An arginine juts from a helix of the target, just beyond an exposed strand, and puts a positive charge at one end of the binding site. The target is a bacterial DUF5655 domain-containing protein, and the binder is a 94-residue minibinder.

Target sequence: MSDSNATQTRLEIISDRTKDAHARIQQDFQSINPVVGLNRRMRNVGFPVDTITIDCLQTRRRIIILLNDETPETVQYQFAFKDKDPSSEFKTIQFNELTEQMLYDWIVSYFSSDKN

Starting binder: HKMSFKEFLKKVLKKYIYGDLPPPKFAYEAEKYSDEEEKLIKKLKKKLKKLEPDAKGIEVYLNKDGTFYAIIYFEDENGKIDIEIRLYSLNAIQ

The two are predicted to dock like this:
Amino acid sequence: MSDSNATQTRLEIISDRTKDAHARIQQDFQSINPVVGLNRRMRNVGFPVDTITIDCLQTRRRIIILLNDETPETVQYQFAFKDKDPSSEFKTIQFNELTEQMLYDWIVSYFSSDKN
Amino acid sequence: HKMSFKEFLKKVLKKYIYGDLPPPKFAYEAEKYSDEEEKLIKKLKKKLKKLEPDAKGIEVYLNKDGTFYAIIYFEDENGKIDIEIRLYSLNAIQ
């Protein structure tokens, strides 16, 4: 069944915040090149969840962001690795707390400080 | 002319959500690319295929700011096509 405009708006809002963080990272750092990915694969298996991933190809680190239609005021997230199954524990924050600046800070903190 | 990620996402999701069909070609979103840009797109597709060997298809759309969008097509265990919509920096792939 098709999604409502409100549901697509949340995915679009977080994607836009992530794109803005990505653009600032490109301006501020030469060595941090995040890859933003979006998929709706969980809907094919019955979960009303959209997924945003932010990957560092060099370190294989991955930030996972889940947007659940049933809890639209929150987002779940995890700092993970692209090549490993994520843990079962996701942290939860308010949707409006996940700002462009927070995403920027996550990318800088998780992708640059631990690449040694 | 650059399309914002939000606009690109809206177009892809609108077309993808209405069916289990393979995502449509974006002929009307395909910009006229120069020969040099077409060579770059082919190069990027090859590199993306190496990074995603299970991909069944890859489309690339260049931006003016050193980034590009990709639509990567996968096939699930039931043969249904899934897509991932991605934003890359050119530096991340080269």

Every structure and binding outcome here is a computer prediction, not a measurement.

That arginine is the target's R41. At the start, the binder's D82 and E84 form salt bridges with it. The binder's third strand pairs with the exposed target strand, V35 to N39, while its first helix rests near the target's N-terminal region. Each variant is made from, and compared with, the best design so far. Mutations are always in the binder.

In F8K+N91R, F8 of the first helix starts with no steady target contact, and N91, in the loop after the third strand, only grazes target N33. Is binding preserved in this variant?

Result: Preserved and improved, in the prediction. R91 hydrogen-bonds to the backbone of target Q26 and F29 and to the target's N33, and packs against its Q26, Q30 and N33. Binder S89 gains a hydrogen bond to target Q26. K8 makes no steady contact, so the likelier cause is arginine's long reach and hydrogen-bond donors, which suit the carbonyls where a target helix ends. Both mutations are carried forward.

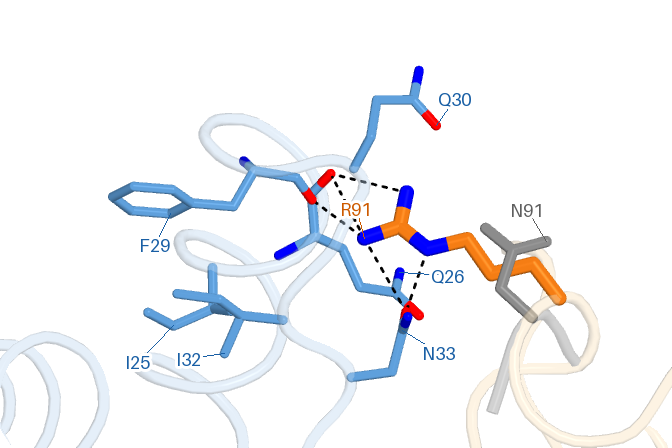
N91R beside target Q26, F29, Q30 and N33, with the old side chain gray, the new one orange and target residues blue. These views use one predicted model apiece and draw its polar contacts as dashes; a bond that most other predictions lack is treated as absent in the text.

E52L+E84F+R86K replaces E52, a loop residue that brushes target K82, and two third-strand residues: E84, which packs on target N39 and pairs with its R41, and R86, which lies on target V35. Tighter, looser or the same?

Result: Much looser, as modelled, and the binder shifts position. L52 has no steady contact, F84 only skims target L38 and R41, and K86 still rests on target V35. Phenylalanine cannot form a salt bridge, which may account for much of the loss.

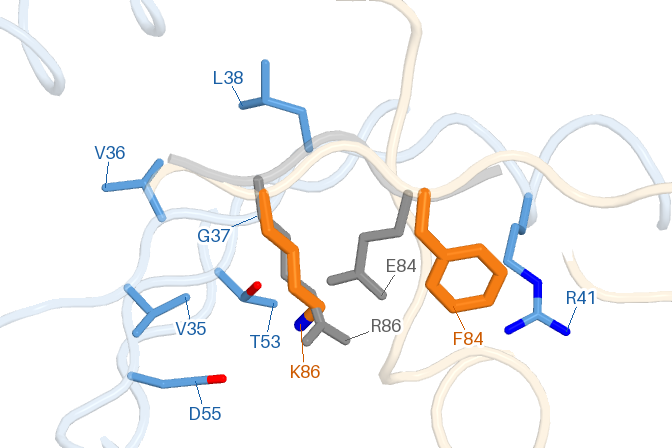
E84F and R86K near target V35, L38 and R41.

I85N+R91H changes I85, whose backbone hydrogen-bonds to that of target L38, and R91, which holds the target's Q26 to N33 region. Does binding go down after these mutations?

Result: Yes, predicted binding falls sharply, and no reliable bound structure emerges. Asparagine is a poor strand former and histidine lacks arginine's reach, so either could be responsible.

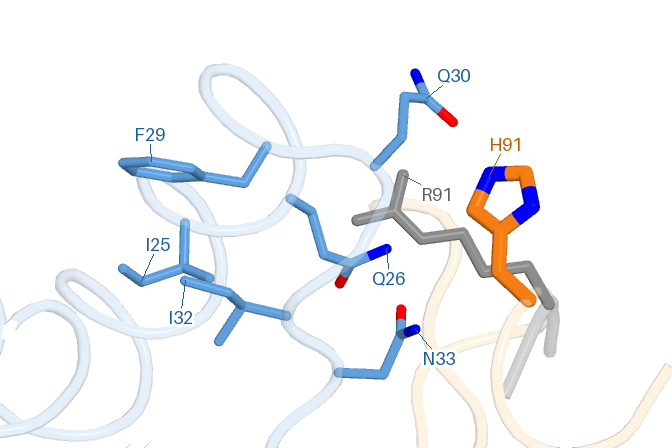
R91H with target Q26, F29, Q30 and N33.

D65T+G66E+A92L alters three loop residues. D65 and G66 lightly touch target Q26, and A92 packs against target N33. Is binding preserved?

Result: Yes, it is predicted to be essentially preserved. T65 has no steady contact, E66 grazes target Q26, and L92 packs on target N33 as alanine does. Binder K80 gains a hydrogen bond to target N44. These peripheral positions seem tolerant, but the mutations are not kept.

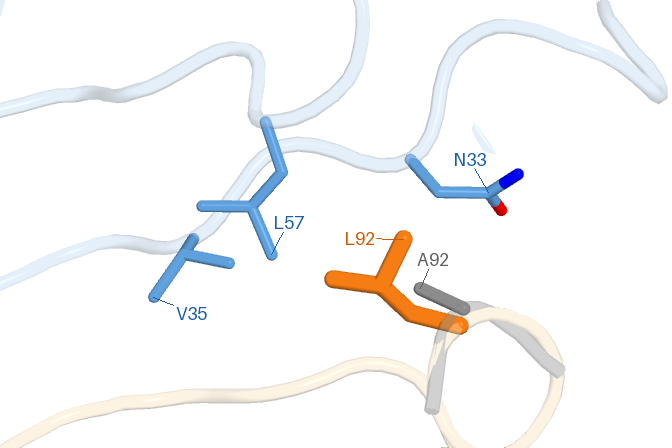
A92L near target N33, V35 and L57.

In L21M+I81K+Y88E, the outgoing loop residue L21 packs on target T9. In the third strand, I81 brushes target N44 and Y88 covers target V35. What is the verdict: tighter, looser or the same?

Result: Far looser, by prediction, with the binder repositioned. M21 and K81 make no steady contact, while binder F74 now meets target R41. E88 still touches target V35, but a charged carboxylate is probably a poorer cover for valine than an aromatic ring.

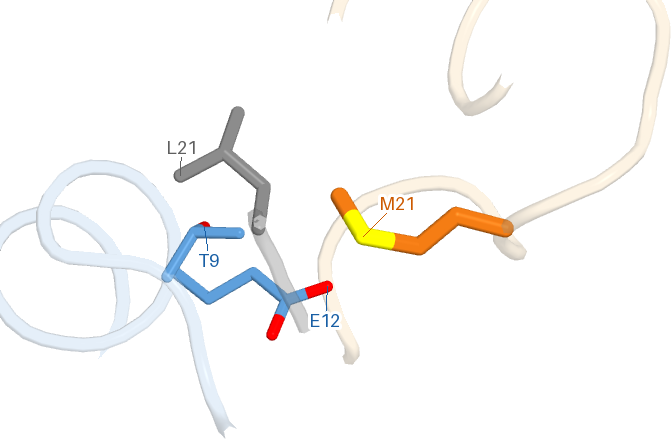
L21M near target T9 and E12, with the old binder laid onto the new pose.

D20S+D82A removes two acids. D20, in a loop, has no steady target contact, while D82 forms a salt bridge with target R41 and a hydrogen bond with target N44. Does binding go down?

Result: No, computed binding stays about level. A82 and F74 pack on target R41, S20 grazes the target's L11, E12, S15 and L38, and L21 leaves target T9. The salt bridge from position 82 looks dispensable here, perhaps because E84 remains to balance the arginine. The best design so far is unchanged.

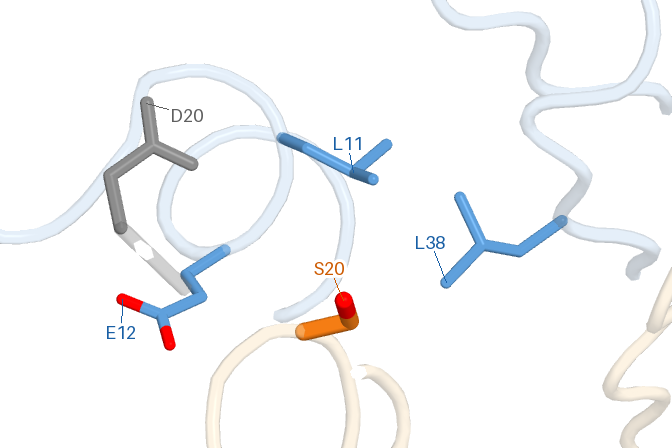
D20S near target L11, E12 and L38, with the old binder laid onto the new pose.

E84Q+R91N puts neutral amides in place of E84, the partner of target R41, and R91, which bonds to the backbone of target Q26 and F29. Is binding preserved?

Result: No, it is greatly reduced in the prediction. Q84 only brushes target L38, N39 and R41, N91 has no steady contact, and binder D82 loses its bond to target N44. Glutamine keeps glutamate's shape without its charge, which suggests the charge matters, though undoing N91R probably costs something too.

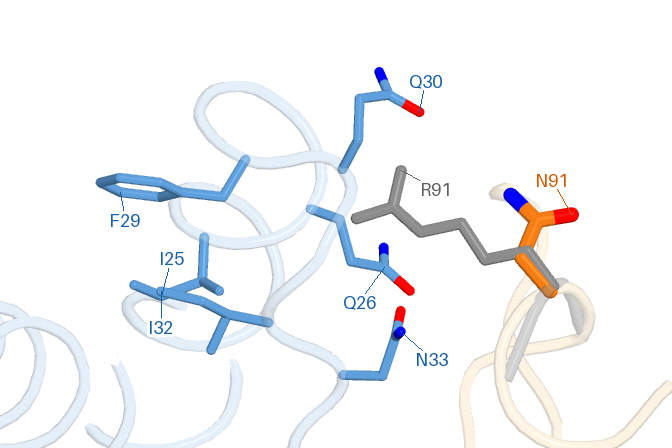
R91N with target Q26, F29, Q30 and N33.

I85T+R86Y changes neighbours in the pairing strand: I85, backbone-bonded to target L38, and R86, which rests on target V35. Is this variant tighter, looser or the same?

Result: Looser, as predicted. T85 keeps the backbone bond, Y86 packs on target V35 and G37, and L21 loses touch with target T9. The contacts do not clearly explain the decline, although threonine offers less nonpolar surface beside the target's leucine.

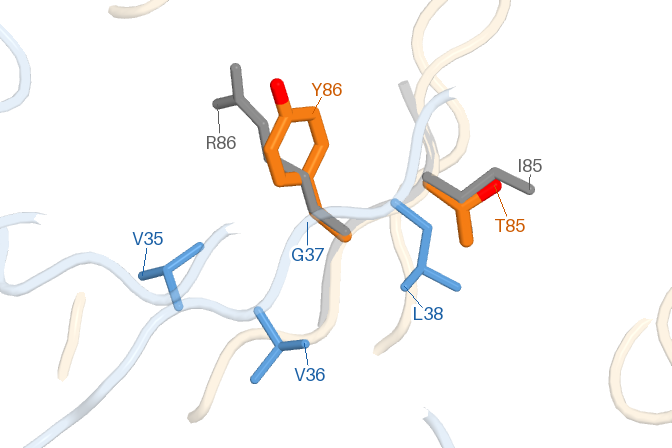
R86Y and I85T along target V35 to L38.

E84I+Y88H replaces E84, which contacts target N39 and R41, and Y88, which lies on target V35. After these mutations, does binding fall?

Result: Yes, modelled binding drops a long way. I84 packs on target N39 and R41 without a salt bridge, H88 stays on target V35, and L21 leaves target T9. Packing alone seems not to replace the charge pair, though the smaller, more polar ring at 88 may share the blame.

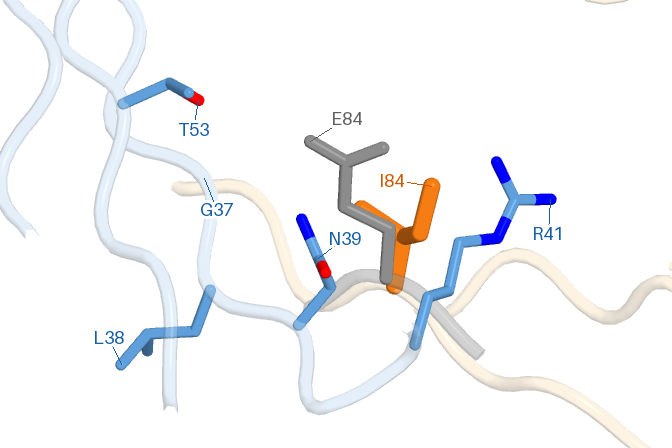
E84I near target L38, N39 and R41.

D65E+I85L makes two conservative swaps, at D65, which just reaches target Q26, and at I85, which pairs with target L38. Is binding preserved?

Result: No, predicted binding is reduced. E65 forms a salt bridge with target K19, and L85 keeps the backbone bond and packs on target L38. Other contacts appear too, but L87 loses its packing on target H22, R91 on target Q26, and A92 on target N33. The gains may come at the expense of the fit at this end of the strand.

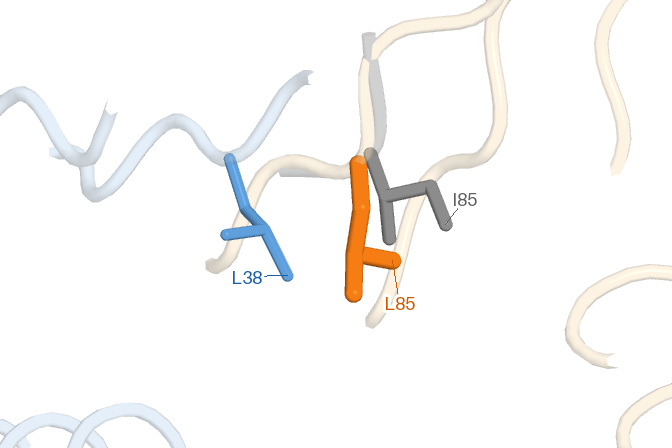
I85L beside target L38.

L21E+R91S replaces L21, which sits on target T9, and R91, with its network around target Q26, F29 and N33. Tighter, looser or the same?

Result: The prediction is looser. E21 has no steady contact, and S91 keeps only a hydrogen bond to target N33. Binder S89 loses its bond to target Q26, while F74 gains packing on target R41. Serine is probably too short to reach the backbone that arginine holds.

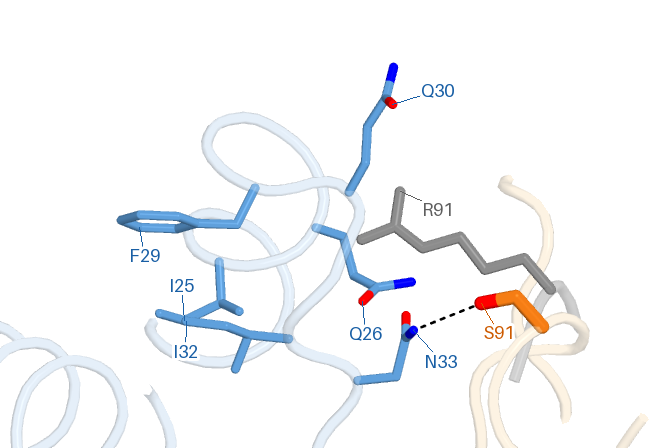
R91S with target Q26, F29 and N33.

D65N+K80R+R91S combines the same replacement of R91 with changes to D65, which grazes target Q26, and the third strand's K80, which grazes target N44. Does binding go down?

Result: Yes, computed binding goes down. N65 and R80 make the same faint contacts as before, and S91 bonds only to target N33. With little else changing, the missing arginine is the likeliest cause.

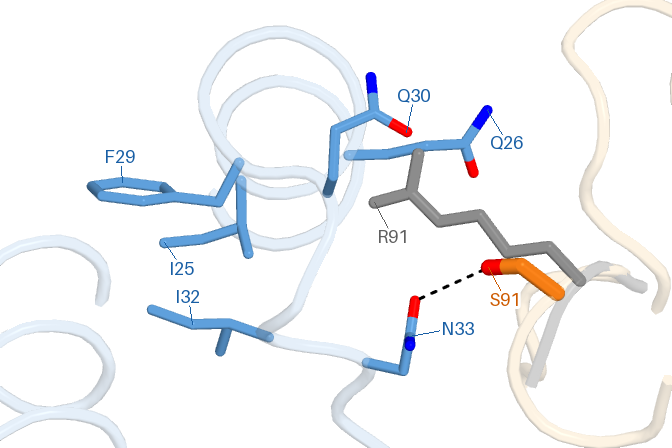
R91S near target Q26, Q30 and N33.

P22G+E52K+Y88R changes the loop residues P22 and E52, which lightly touch target E12 and K82 respectively, and Y88, which covers target V35. Is binding preserved?

Result: No, it is predicted to be far weaker, with no trustworthy placement of the binder. K52 could repel target K82, arginine may suit target V35 less well than tyrosine, and glycine may loosen the loop. These effects cannot be separated.

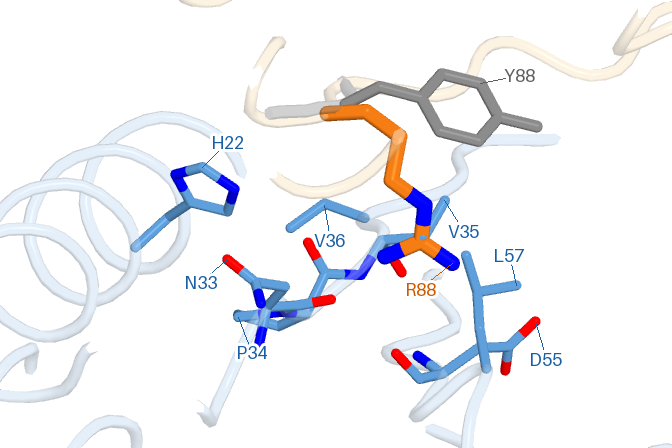
Y88R near target N33, V35 and L57, with the variant laid onto the earlier design's pose.

In E52Q+I81M+L87P, the original E52 and I81 only skim target K82 and N44. L87, in the third strand, packs on target H22 and shares a backbone hydrogen bond with target V36. Tighter, looser or the same?

Result: Much looser in the prediction, which settles on no convincing complex. Proline has no backbone NH and distorts strands, so L87P is the leading suspect.

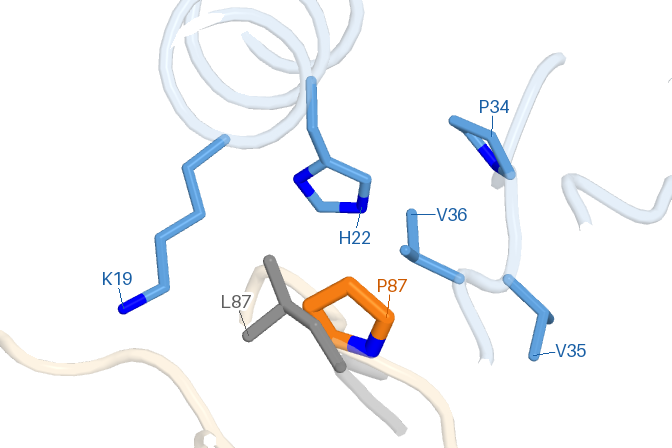
L87P near target K19, H22 and V36.

K80T+R91S shortens K80, which brushes target N44, and R91, which grips the target's Q26 to N33 region. Does binding decline?

Result: Yes, the predicted binding declines. T80 still brushes target N44, and S91 merely grazes target Q26 and N33. Binder Y16 gains hydrogen bonding to target R40, while L21 leaves target T9. R91S has now fared worse with three different sets of companions, which points to the arginine's value.

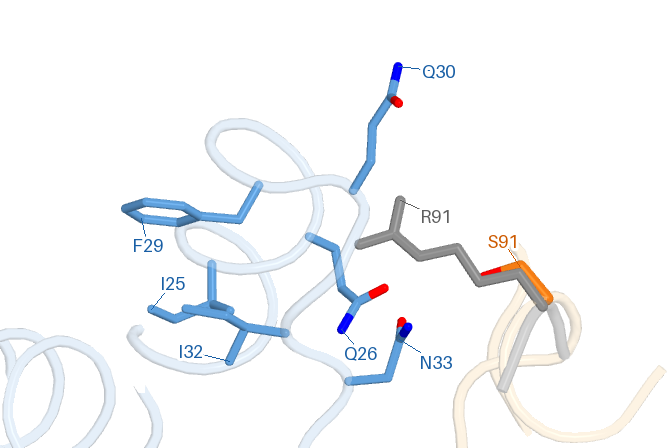
R91S beside target Q26 and N33.

L21I+E84M+L87I replaces L21, on target T9, E84, paired with target R41, and L87, which contacts target H22 and V36. Is binding preserved?

Result: No, modelled binding is greatly reduced, and the binder finds no dependable position. Methionine removes the charge at 84, as in earlier poor variants. Isoleucine branches nearer the backbone than leucine and may also fit badly at 87.

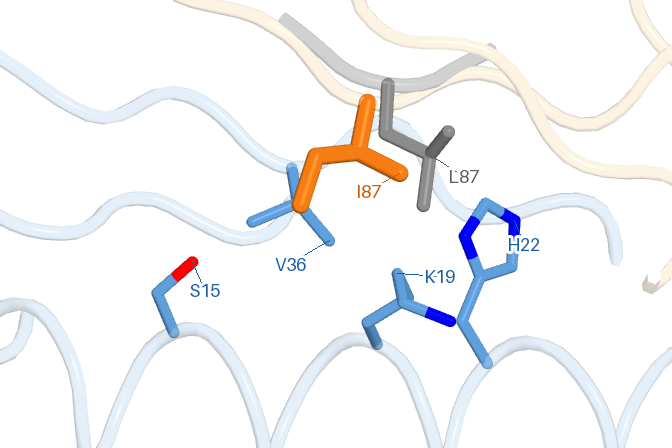
L87I near target S15, K19, H22 and V36.

K6L+N63Q+I83L changes K6 in the first helix and N63 in a loop, neither in steady contact with the target, and I83 in the third strand, which grazes target L38 and N39. Tighter, looser or the same?

Result: Tighter, as predicted. L6 and Q63 make no steady contact, L83 grazes the same residues, and binder D82 loses its hydrogen bond to target N44. The contacts do not explain the gain, which might come from within the binder's own fold. All three mutations are carried forward.

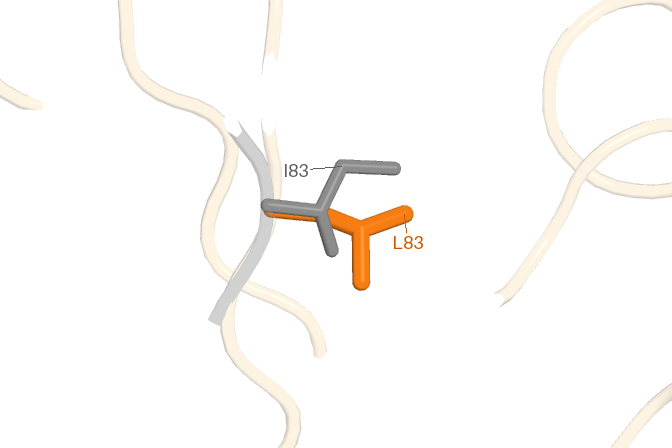
I83L, with no target residue close enough to be drawn.

Y69W+I85V changes Y69, a second-strand residue that just touches target K19, and I85, which now packs on target L38 as well as pairing with its backbone. Does binding go down?

Result: Yes, predicted binding goes down steeply. W69 packs on target K19, V85 keeps both contacts with target L38, and S89 gains a bond to target N33. However, E84 loses packing on target R41, and E52 loses a salt bridge to target K82 that the best design so far has. R86 also moves away from that lysine. The bulkier ring or the smaller strand residue may disturb how the binder sits.

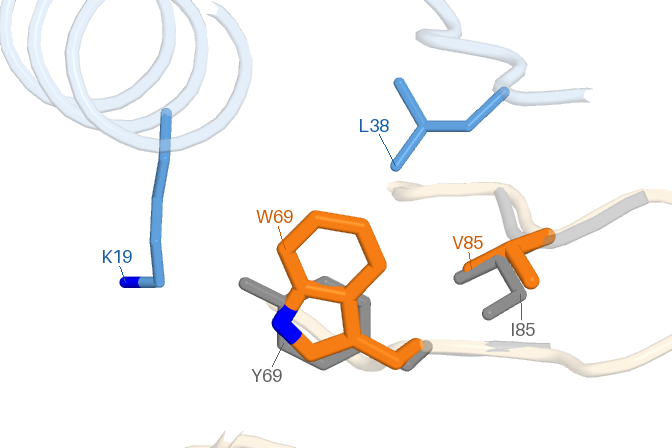
I85V and Y69W near target L38 and K19.

The best design overall carries K6L+F8K+N63Q+I83L+N91R. It is predicted to bind far better than the starting design, with a confidently modelled interface.

Final binder: HKMSFLEKLKKVLKKYIYGDLPPPKFAYEAEKYSDEEEKLIKKLKKKLKKLEPDAKGIEVYLQKDGTFYAIIYFEDENGKIDLEIRLYSLRAIQ

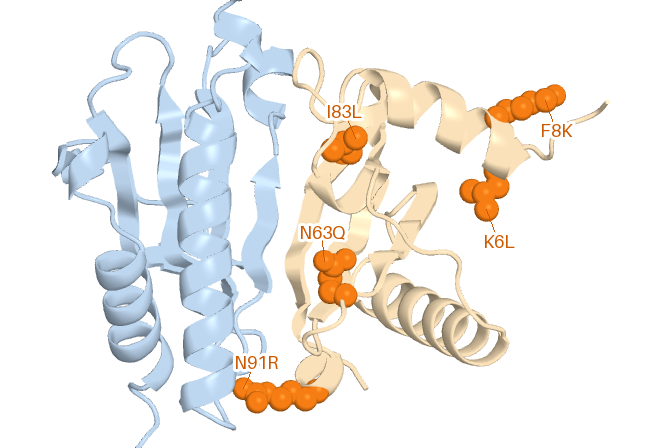
The whole final complex, with the target pale blue, the binder pale orange and side chains that differ from the start as orange spheres.

The predictions favor a binder that pairs a strand with the target's V36 and L38 and secures both ends. At one end, they favor glutamate at binder position 84, facing target R41, while the neighbouring D82 seems more dispensable. At the other, they favor arginine at 91, long enough to reach the backbone of target Q26 and F29, supported by S89 bonding to target H22 and Q26. In between, they favor isoleucine at 85 against target L38, leucine at 87 against target K19 and H22, and tyrosine at 88 over target V35. Glutamate at 52 complements target K82.

The changes to avoid, on these predictions, are neutralizing 84 or 52, shortening 91, putting proline in the pairing strand, and placing a charge at 88. Even conservative swaps at 85 accompany weaker modelled binding, and extra contacts alone do not guarantee a gain. Because every variant combines mutations, these preferences are inferred from recurring patterns and none is established in isolation.